A minibinder against an EfeO-type cupredoxin-like domain

The starting design was a 72-residue minibinder that laid its strands against an EfeO-type cupredoxin-like domain-containing protein from Alphaproteobacteria. Structures and outcomes alike were computed rather than measured, each effect coming from a comparison of predicted interfaces.

Target: MPLSRRQFLLAASIAPFSAGLATSANATTTHEVSIEGFAFSPASLSIAAGDTVTFTNNDAAPHTATAQSAGLDTGTLNSGDSESLTFNTPGTFAYRCRFHPAMRGTVTVT

Starting design: EEEIIISFIFKRGKNYYAINVILDSNGKLKYAKFFDDKDDYKKEAISKKELIKKLKEASKEYELIDLYKQIQ

Co-folded model of the target and the binder:
Amino acid sequence: MPLSRRQFLLAASIAPFSAGLATSANATTTHEVSIEGFAFSPASLSIAAGDTVTFTNNDAAPHTATAQSAGLDTGTLNSGDSESLTFNTPGTFAYRCRFHPAMRGTVTVT
Amino acid sequence: EEEIIISFIFKRGKNYYAINVILDSNGKLKYAKFFDDKDDYKKEAISKKELIKKLKEASKEYELIDLYKQIQ
């Protein structure tokens, strides 16, 4: 039985770059918040809409970063865990740890 | 006015249970908050006797993994 081969030739097309379609596009930025000593660091953070905040738990105790009314919640972060939240809506979002209510922070999104 | 918060964090498997005891600046019980991973807050006026009962029940069902004092 002869073996049949099929080769697919892809025609390369040269499309002009759409110089007039450049969005005003700084790539989104990832910001870091450390959780240590039962505190968020920085406690107040200003970001642009579409940016991401990564929370890293550097304590032995479990923590969360939760803004329940805004639907923002890292879930439980055990020691060494990280989780990221993306903020698409402008506003000021107060958040706290669900386990330790005096642990508070703020993300301001413009 | 200053409040003292004592957080008791309990774990069983993947589930957490927290008891937060709120005291006035003199250490007198004001109220407690009880929540798990599904609820943000449930604020309850509670007697000292009832609080001790809740702490004992939690300690029988869960492992205490964190005990932390905060001031707010």

The binder sat mainly on the target loop from Arg98 to Ala102, which it met with Ile5, Ile9, Asn20 and Phe35. Binder Tyr16 lay against target Pro62, Thr76 and Phe99 and hydrogen-bonded to Asn78. Along the binder's fifth strand, Ile65, Asp66, Tyr68 and Gln70 covered target Pro62, Phe38, His100 and Ala102. This design was the first baseline, the best design so far, on which each trial was built and judged.

Trial 1. Changing aspartate 40 to tyrosine and aspartate 66 to glutamate seemed to help in the prediction, and both edits were kept. Binder Glu66 retained the contact with target Phe38 and the hydrogen bond to His100, and its longer chain now also packed against that histidine. Binder residue 40 only grazed target Arg98, before and after. Elsewhere, binder Asp37 gained a hydrogen bond to target Thr76, so the benefit had several possible sources.

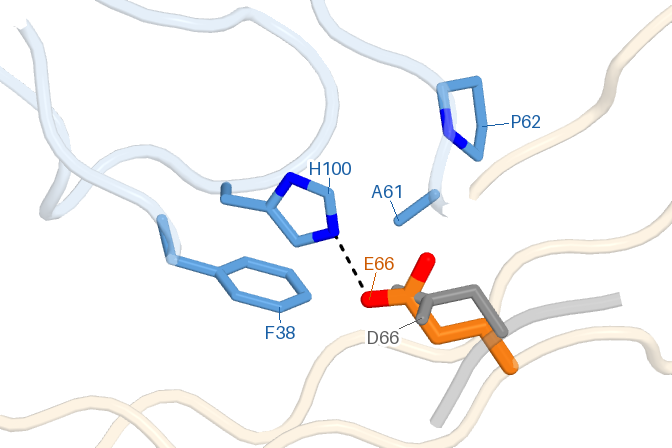
Aspartate 66 to glutamate near target Phe38 and His100, with the old side chain gray, the new one orange and target residues blue. Here and below, any dashes link polar atoms that lie close in one sampled model; the text counts only contacts that most of the models share.

Trial 2. After isoleucine 9 to methionine and glutamine 72 to alanine, the modelled interface was plausibly far less stable, and the baseline stood. Binder Ile9 had rested on target Phe99, and binder Gln72 had hydrogen-bonded to target Arg104. The variant could not be placed reliably, leaving no new contacts to explain the loss.

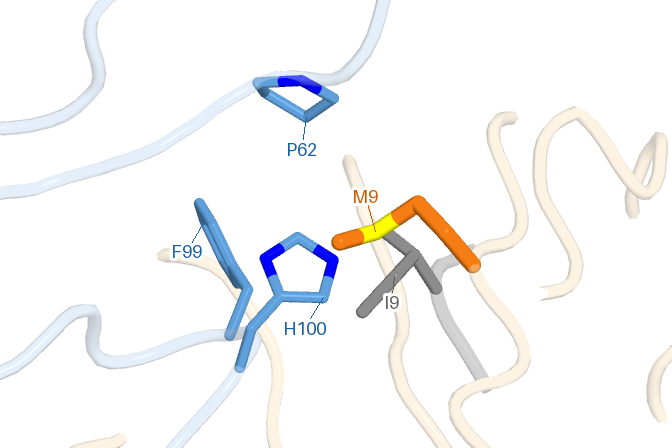
Isoleucine 9 to methionine near target Pro62, Phe99 and His100.

Trial 3. The predicted interface for tyrosine 68 to lysine was likely better than that of the baseline, and the lysine was carried forward. Both side chains lay against target Phe38 and His100, so the contacts did not explain the gain. A lysine's flexible hydrocarbon stem can cover an aromatic ring while its charge stays in water, which may have suited this site.

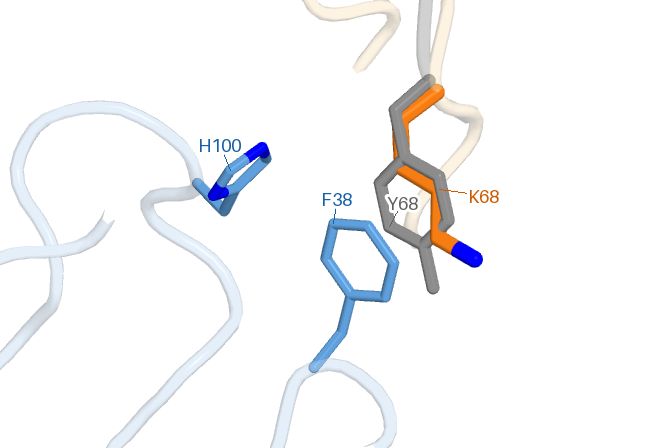
Tyrosine 68 to lysine beside target Phe38 and His100.

Trial 4. Together, isoleucine 5 to valine, isoleucine 9 to valine, phenylalanine 35 to threonine and leucine 67 to valine appeared to improve the computed interface, and all entered the baseline. Binder residue 9 moved from target Phe99 to His100, residue 5 gave up target Pro101, residue 35 gave up target Phe99, and residue 67 still had no lasting contact. Meanwhile the backbone of binder Asp36 gained a hydrogen bond to target Arg98, and binder Tyr40 reached target Gln68. Smaller side chains may have let the sheet settle more comfortably.

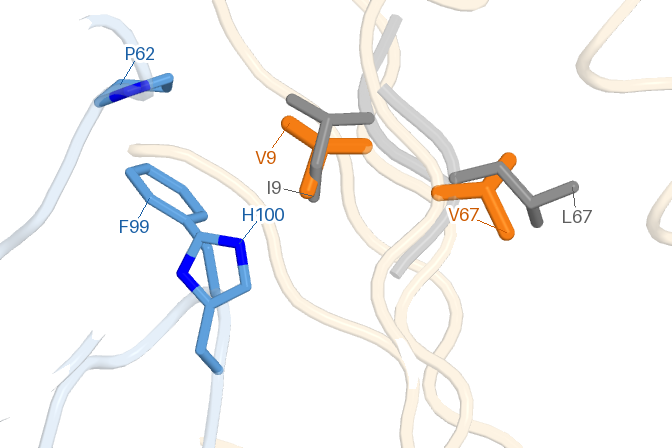
Isoleucine 9 to valine and leucine 67 to valine, with target Pro62, Phe99 and His100.

Trial 5. After aspartate 37 to tyrosine, tyrosine 40 to histidine, glutamate 66 to valine and glutamine 70 to leucine, the predicted interface was plausibly much less stable, and the edits were dropped. Binder positions 37, 66 and 70 lost their hydrogen bonds to target Arg98, His100 and the Phe38 backbone, respectively. Binder His40 made no steady contact, and the whole binder shifted. New nonpolar contacts apparently did not repay the lost polar ones.

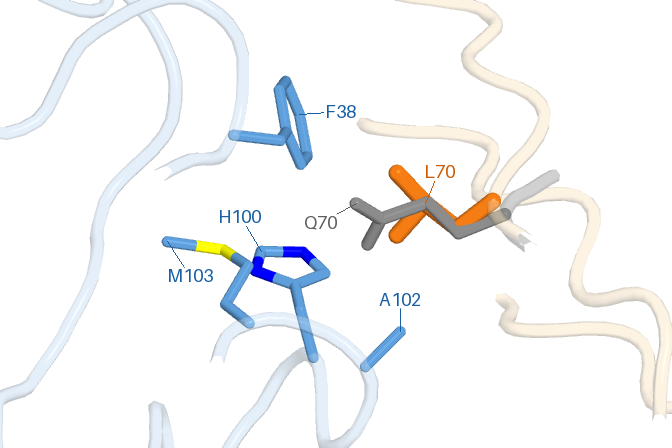
Glutamine 70 to leucine near target Phe38, His100 and Ala102.

Trial 6. With lysine 33 to glutamate and tyrosine 41 to proline, the computed interface likely surpassed the baseline, and both edits were adopted. Binder Lys33 had held a positive charge near target Arg96, whereas Glu33 formed a salt bridge with it. Binder Pro41 lost the tyrosine's hydrogen bonds to the target backbone but nestled against target Arg96 and Arg98. Turning repulsion into attraction was a reasonable explanation, although the proline may also have contributed.

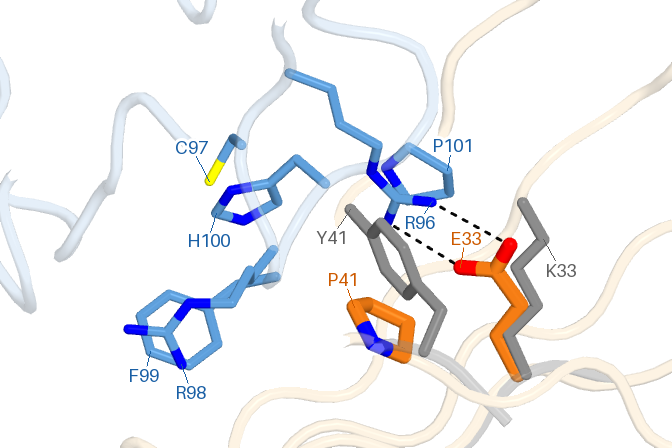
Tyrosine 41 to proline and lysine 33 to glutamate, with the target stretch from Arg96 to Pro101.

Trial 7. Changing asparagine 20 to histidine and tyrosine 40 to aspartate seemed to hurt the predicted interface badly, and neither edit was kept. Binder His20 hydrogen-bonded to the target backbone at Arg98, where the baseline's Asn20 had bonded at Phe99. Binder Tyr40 had by now spread over target Thr66, Gln68 and Arg96, but aspartate reached only Gln68. Either the displaced bond or the reduced coverage could have been responsible.

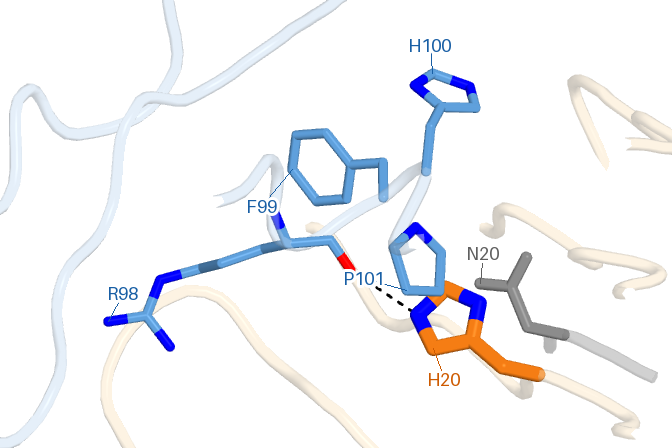
Asparagine 20 to histidine beside target Arg98, Phe99 and Pro101.

Trial 8. Asparagine 20 to leucine, threonine 35 to tyrosine, proline 41 to tyrosine and lysine 68 to glutamate plausibly left the modelled interface far less stable, so the baseline remained. The side chain of binder Leu20 could not hydrogen-bond to the target backbone, and binder Tyr41 lost the proline's hold on target Arg96 and Arg98. Binder Tyr35 engaged both arginines and Glu68 added contact with target His100, but these gains evidently fell short.

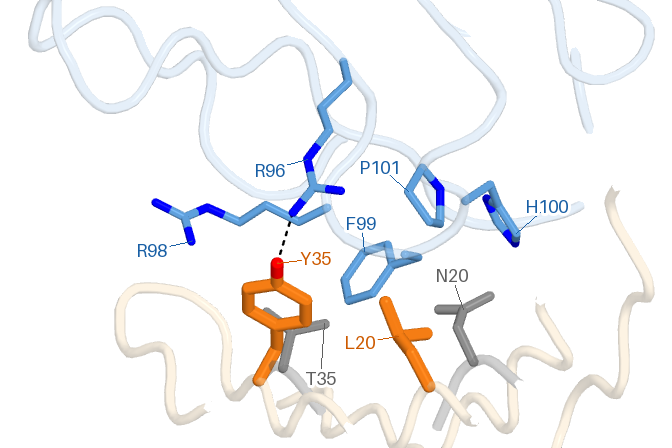
Asparagine 20 to leucine and threonine 35 to tyrosine, with target Arg96, Arg98, Phe99 and Pro101.

Trial 9. The predicted interface for aspartate 39 to leucine and glutamine 72 to methionine was likely about equal to that of the baseline, which was retained. Binder residue 39 only brushed target Arg98 in either form. Binder Met72 stayed on target Ala102 and traded a hydrogen bond to Arg104 for contact with Pro101, suggesting that this bond was replaceable.

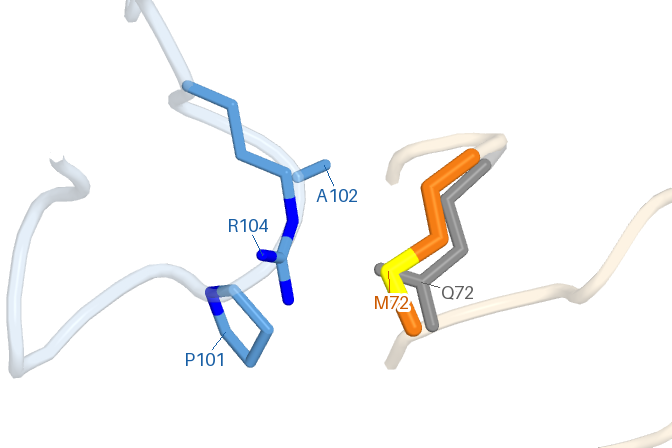
Glutamine 72 to methionine near target Pro101, Ala102 and Arg104.

Trial 10. The combination of serine 7 to histidine, proline 41 to aspartate, glutamate 66 to glutamine and glutamine 72 to valine appeared very harmful in the prediction and was discarded. No dependable arrangement of the complex emerged, so the cause stayed uncertain. Binder Ser7 had lain just at the surface of target Phe99, His100 and Pro101, where a ring may have lacked room.

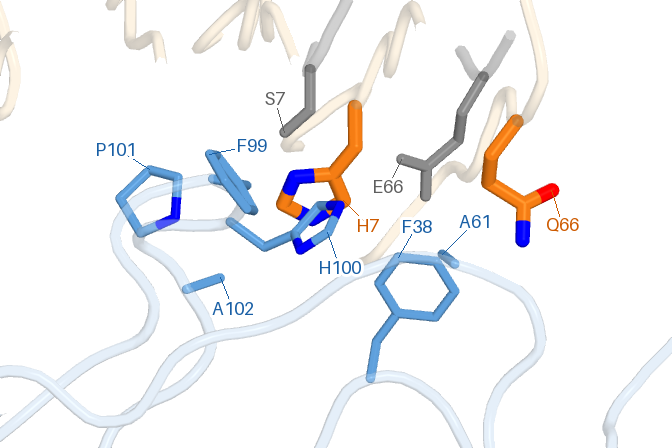
Glutamate 66 to glutamine and serine 7 to histidine, with target Phe38, Phe99, His100 and Pro101.

Trial 11. After glutamate 66 to serine, the computed interface was plausibly about as stable as before, and the baseline kept its glutamate. The serine lost the contacts with target Phe38 and His100, hydrogen bond included, while binder Asp37 picked up target Phe99. Well connected as the glutamate looked, its contacts seemed dispensable or readily offset.

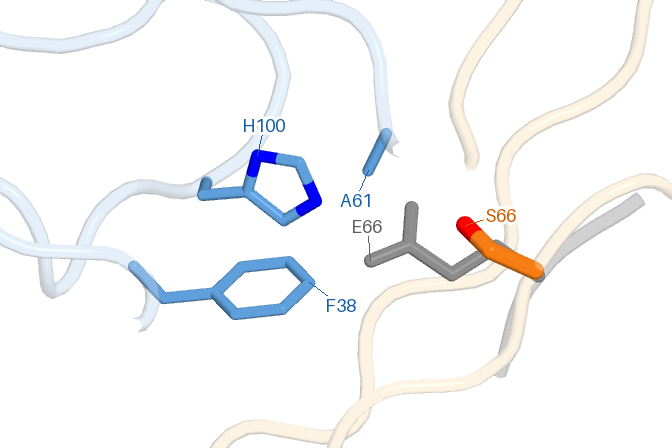
Glutamate 66 to serine near target Phe38, Ala61 and His100.

Trial 12. With glutamate 66 to phenylalanine and lysine 68 to tryptophan, the predicted interface likely fell far below the baseline, and the pair was set aside. Both original side chains had touched target Phe38, but the variant found no convincing position. Two large neighbouring rings may have crowded this patch, though no contacts were available to confirm it.

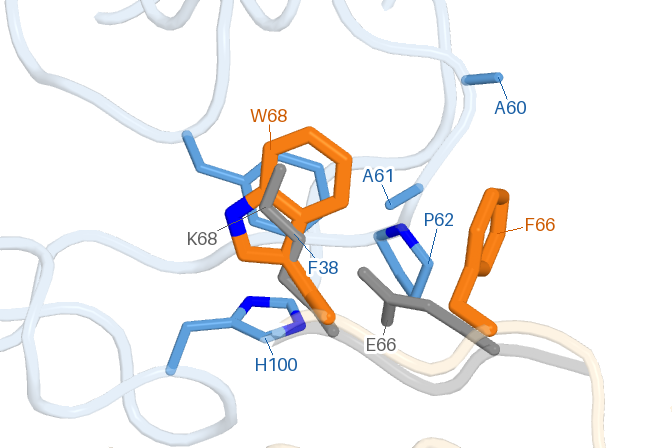
Glutamate 66 to phenylalanine and lysine 68 to tryptophan, with target Phe38, Ala61 and His100.

Trial 13. Changing valine 9 to isoleucine, glutamate 33 to lysine, threonine 35 to tyrosine and glutamate 66 to histidine seemed to damage the modelled interface severely, and the baseline held. Binder Ile9, Tyr35 and His66 added contacts with target Phe99, Arg98 and Ala61, respectively. Binder Lys33, however, replaced the salt bridge to target Arg96 with a like charge. This supported a role for charge pairing there, although the added bulk could also have hurt.

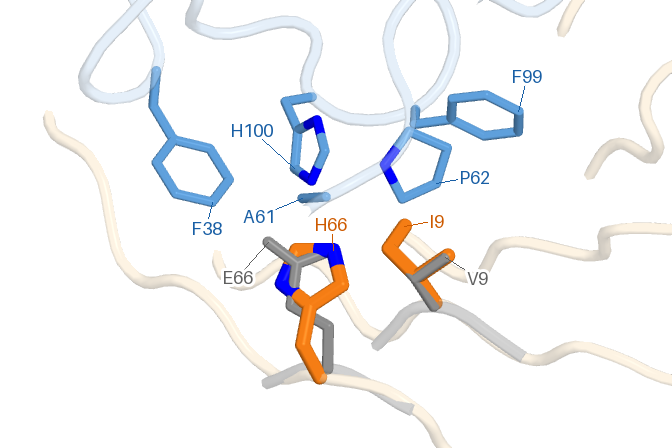
Glutamate 66 to histidine and valine 9 to isoleucine, with target Phe38, Ala61, Phe99 and His100.

Trial 14. After glutamate 66 to leucine and lysine 68 to leucine, the predicted interface was plausibly less stable, and neither edit was retained. Both leucines touched target Phe38, but the hydrogen bonds from binder residue 66 to target His100 and from binder Gln70 to the Phe38 backbone disappeared. Since serine had shed the first without evident cost, losing the second, or the lysine itself, perhaps mattered more.

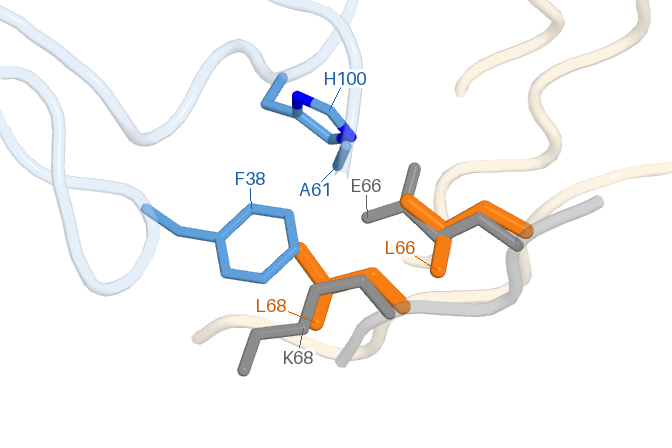
Glutamate 66 to leucine and lysine 68 to leucine beside target Phe38, Ala61 and His100.

Trial 15. The computed interface for valine 9 to isoleucine, tyrosine 16 to arginine, aspartate 37 to glutamate and glutamate 66 to glutamine was likely worse than that of the baseline, which stayed in place. The hydrogen bonds survived, but binder Arg16 no longer covered target Thr76, and binder Gln66 no longer packed against target His100. Arginine may have been a poor substitute for a flat ring, and it added positive charge facing an arginine-bearing surface.

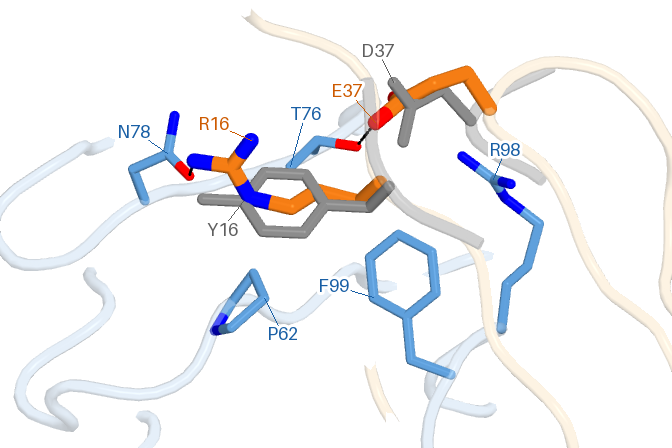
Tyrosine 16 to arginine and aspartate 37 to glutamate, with target Thr76, Asn78, Arg98 and Phe99.

Trial 16. Tyrosine 16 to threonine, aspartate 39 to tryptophan, glutamate 66 to asparagine and lysine 68 to tyrosine together appeared to hurt greatly in the prediction, and all were dropped. The binder's placement was too uncertain to yield contacts. Threonine was probably too short to span target Pro62, Thr76, Asn78 and Phe99 as the tyrosine had, and the edit at binder position 68 reversed an earlier gain.

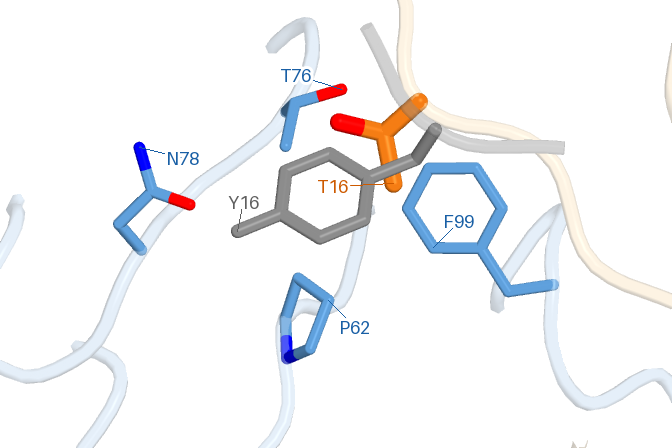
Tyrosine 16 to threonine near target Pro62, Thr76, Asn78 and Phe99.

Trial 17. After serine 7 to tyrosine and aspartate 39 to lysine, the modelled interface was plausibly far less stable, and the baseline was unchanged. Again a ring at binder position 7 coincided with the loss of any trustworthy placement. Crowding against the target loop was one possible cause, and repulsion between binder Lys39 and target Arg98 was another.

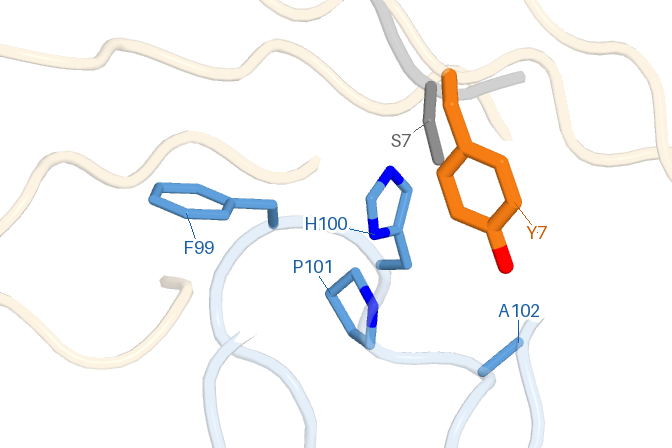
Serine 7 to tyrosine beside target Phe99, His100, Pro101 and Ala102.

Trial 18. The predicted interface for isoleucine 71 to lysine was likely on a par with the baseline, and the edit was not adopted. Either side chain merely skimmed target Ala102. Side chains alternate along a strand, so this one probably pointed away while binder Gln70 and Gln72 faced the target.

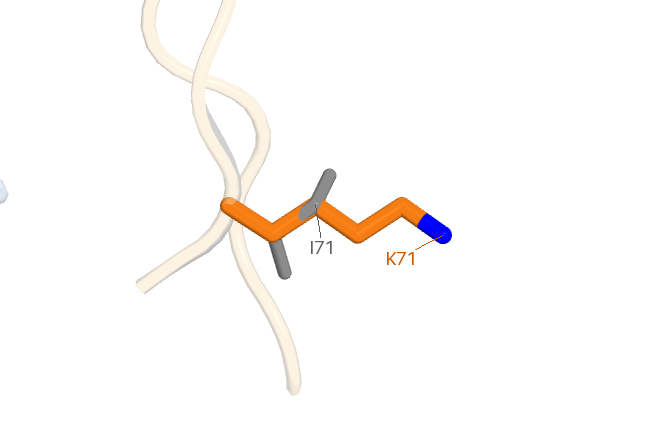
Isoleucine 71 to lysine, with no target residue close enough to be drawn.

The best design was the one reached in trial 6, which carried the edits of trials 1, 3, 4 and 6. Its interface was predicted with confidence and ranked far above that of the start.

Final design: EEEIVISFVFKRGKNYYAINVILDSNGKLKYAEFTDDKDYPKKEAISKKELIKKLKEASKEYELIEVKKQIQ

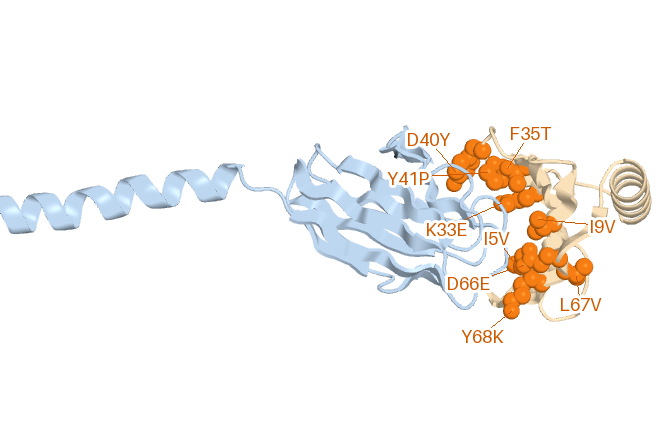
The whole final complex, with the target pale blue, the binder pale orange and side chains that differ from the start as orange spheres.

Taken together, the predictions favored compact side chains over the target loop from Arg98 to Ala102: binder Val5, Val9, Ala18 and Thr35 for packing, a small Ser7, and Asn20 to hydrogen-bond to the backbone. They favored tyrosines farther out, with binder Tyr16 across target Pro62, Thr76 and Phe99, and binder Tyr40 across target Thr66, Gln68 and Arg96. The target's arginines were best met by an acid at binder position 33 opposite Arg96, by binder Pro41 against both Arg96 and Arg98, and by the backbone of binder Asp36 and Asp37 bonding to Arg98. Near target Phe38, the preference was for binder Lys68, the only gain isolated by a single edit, and a hydrogen-bonding Gln70. The binder tolerated serine at position 66, lysine at 71, and leucine at 39 paired with methionine at 72.

The predictions disfavored designs with rings at binder positions 7 or 35, a positive charge at 33, replacements for Tyr16, Asn20 or Tyr40, or paired hydrophobic residues at 66 and 68. Each of these cautions came from edits made in combination and so remained an inference.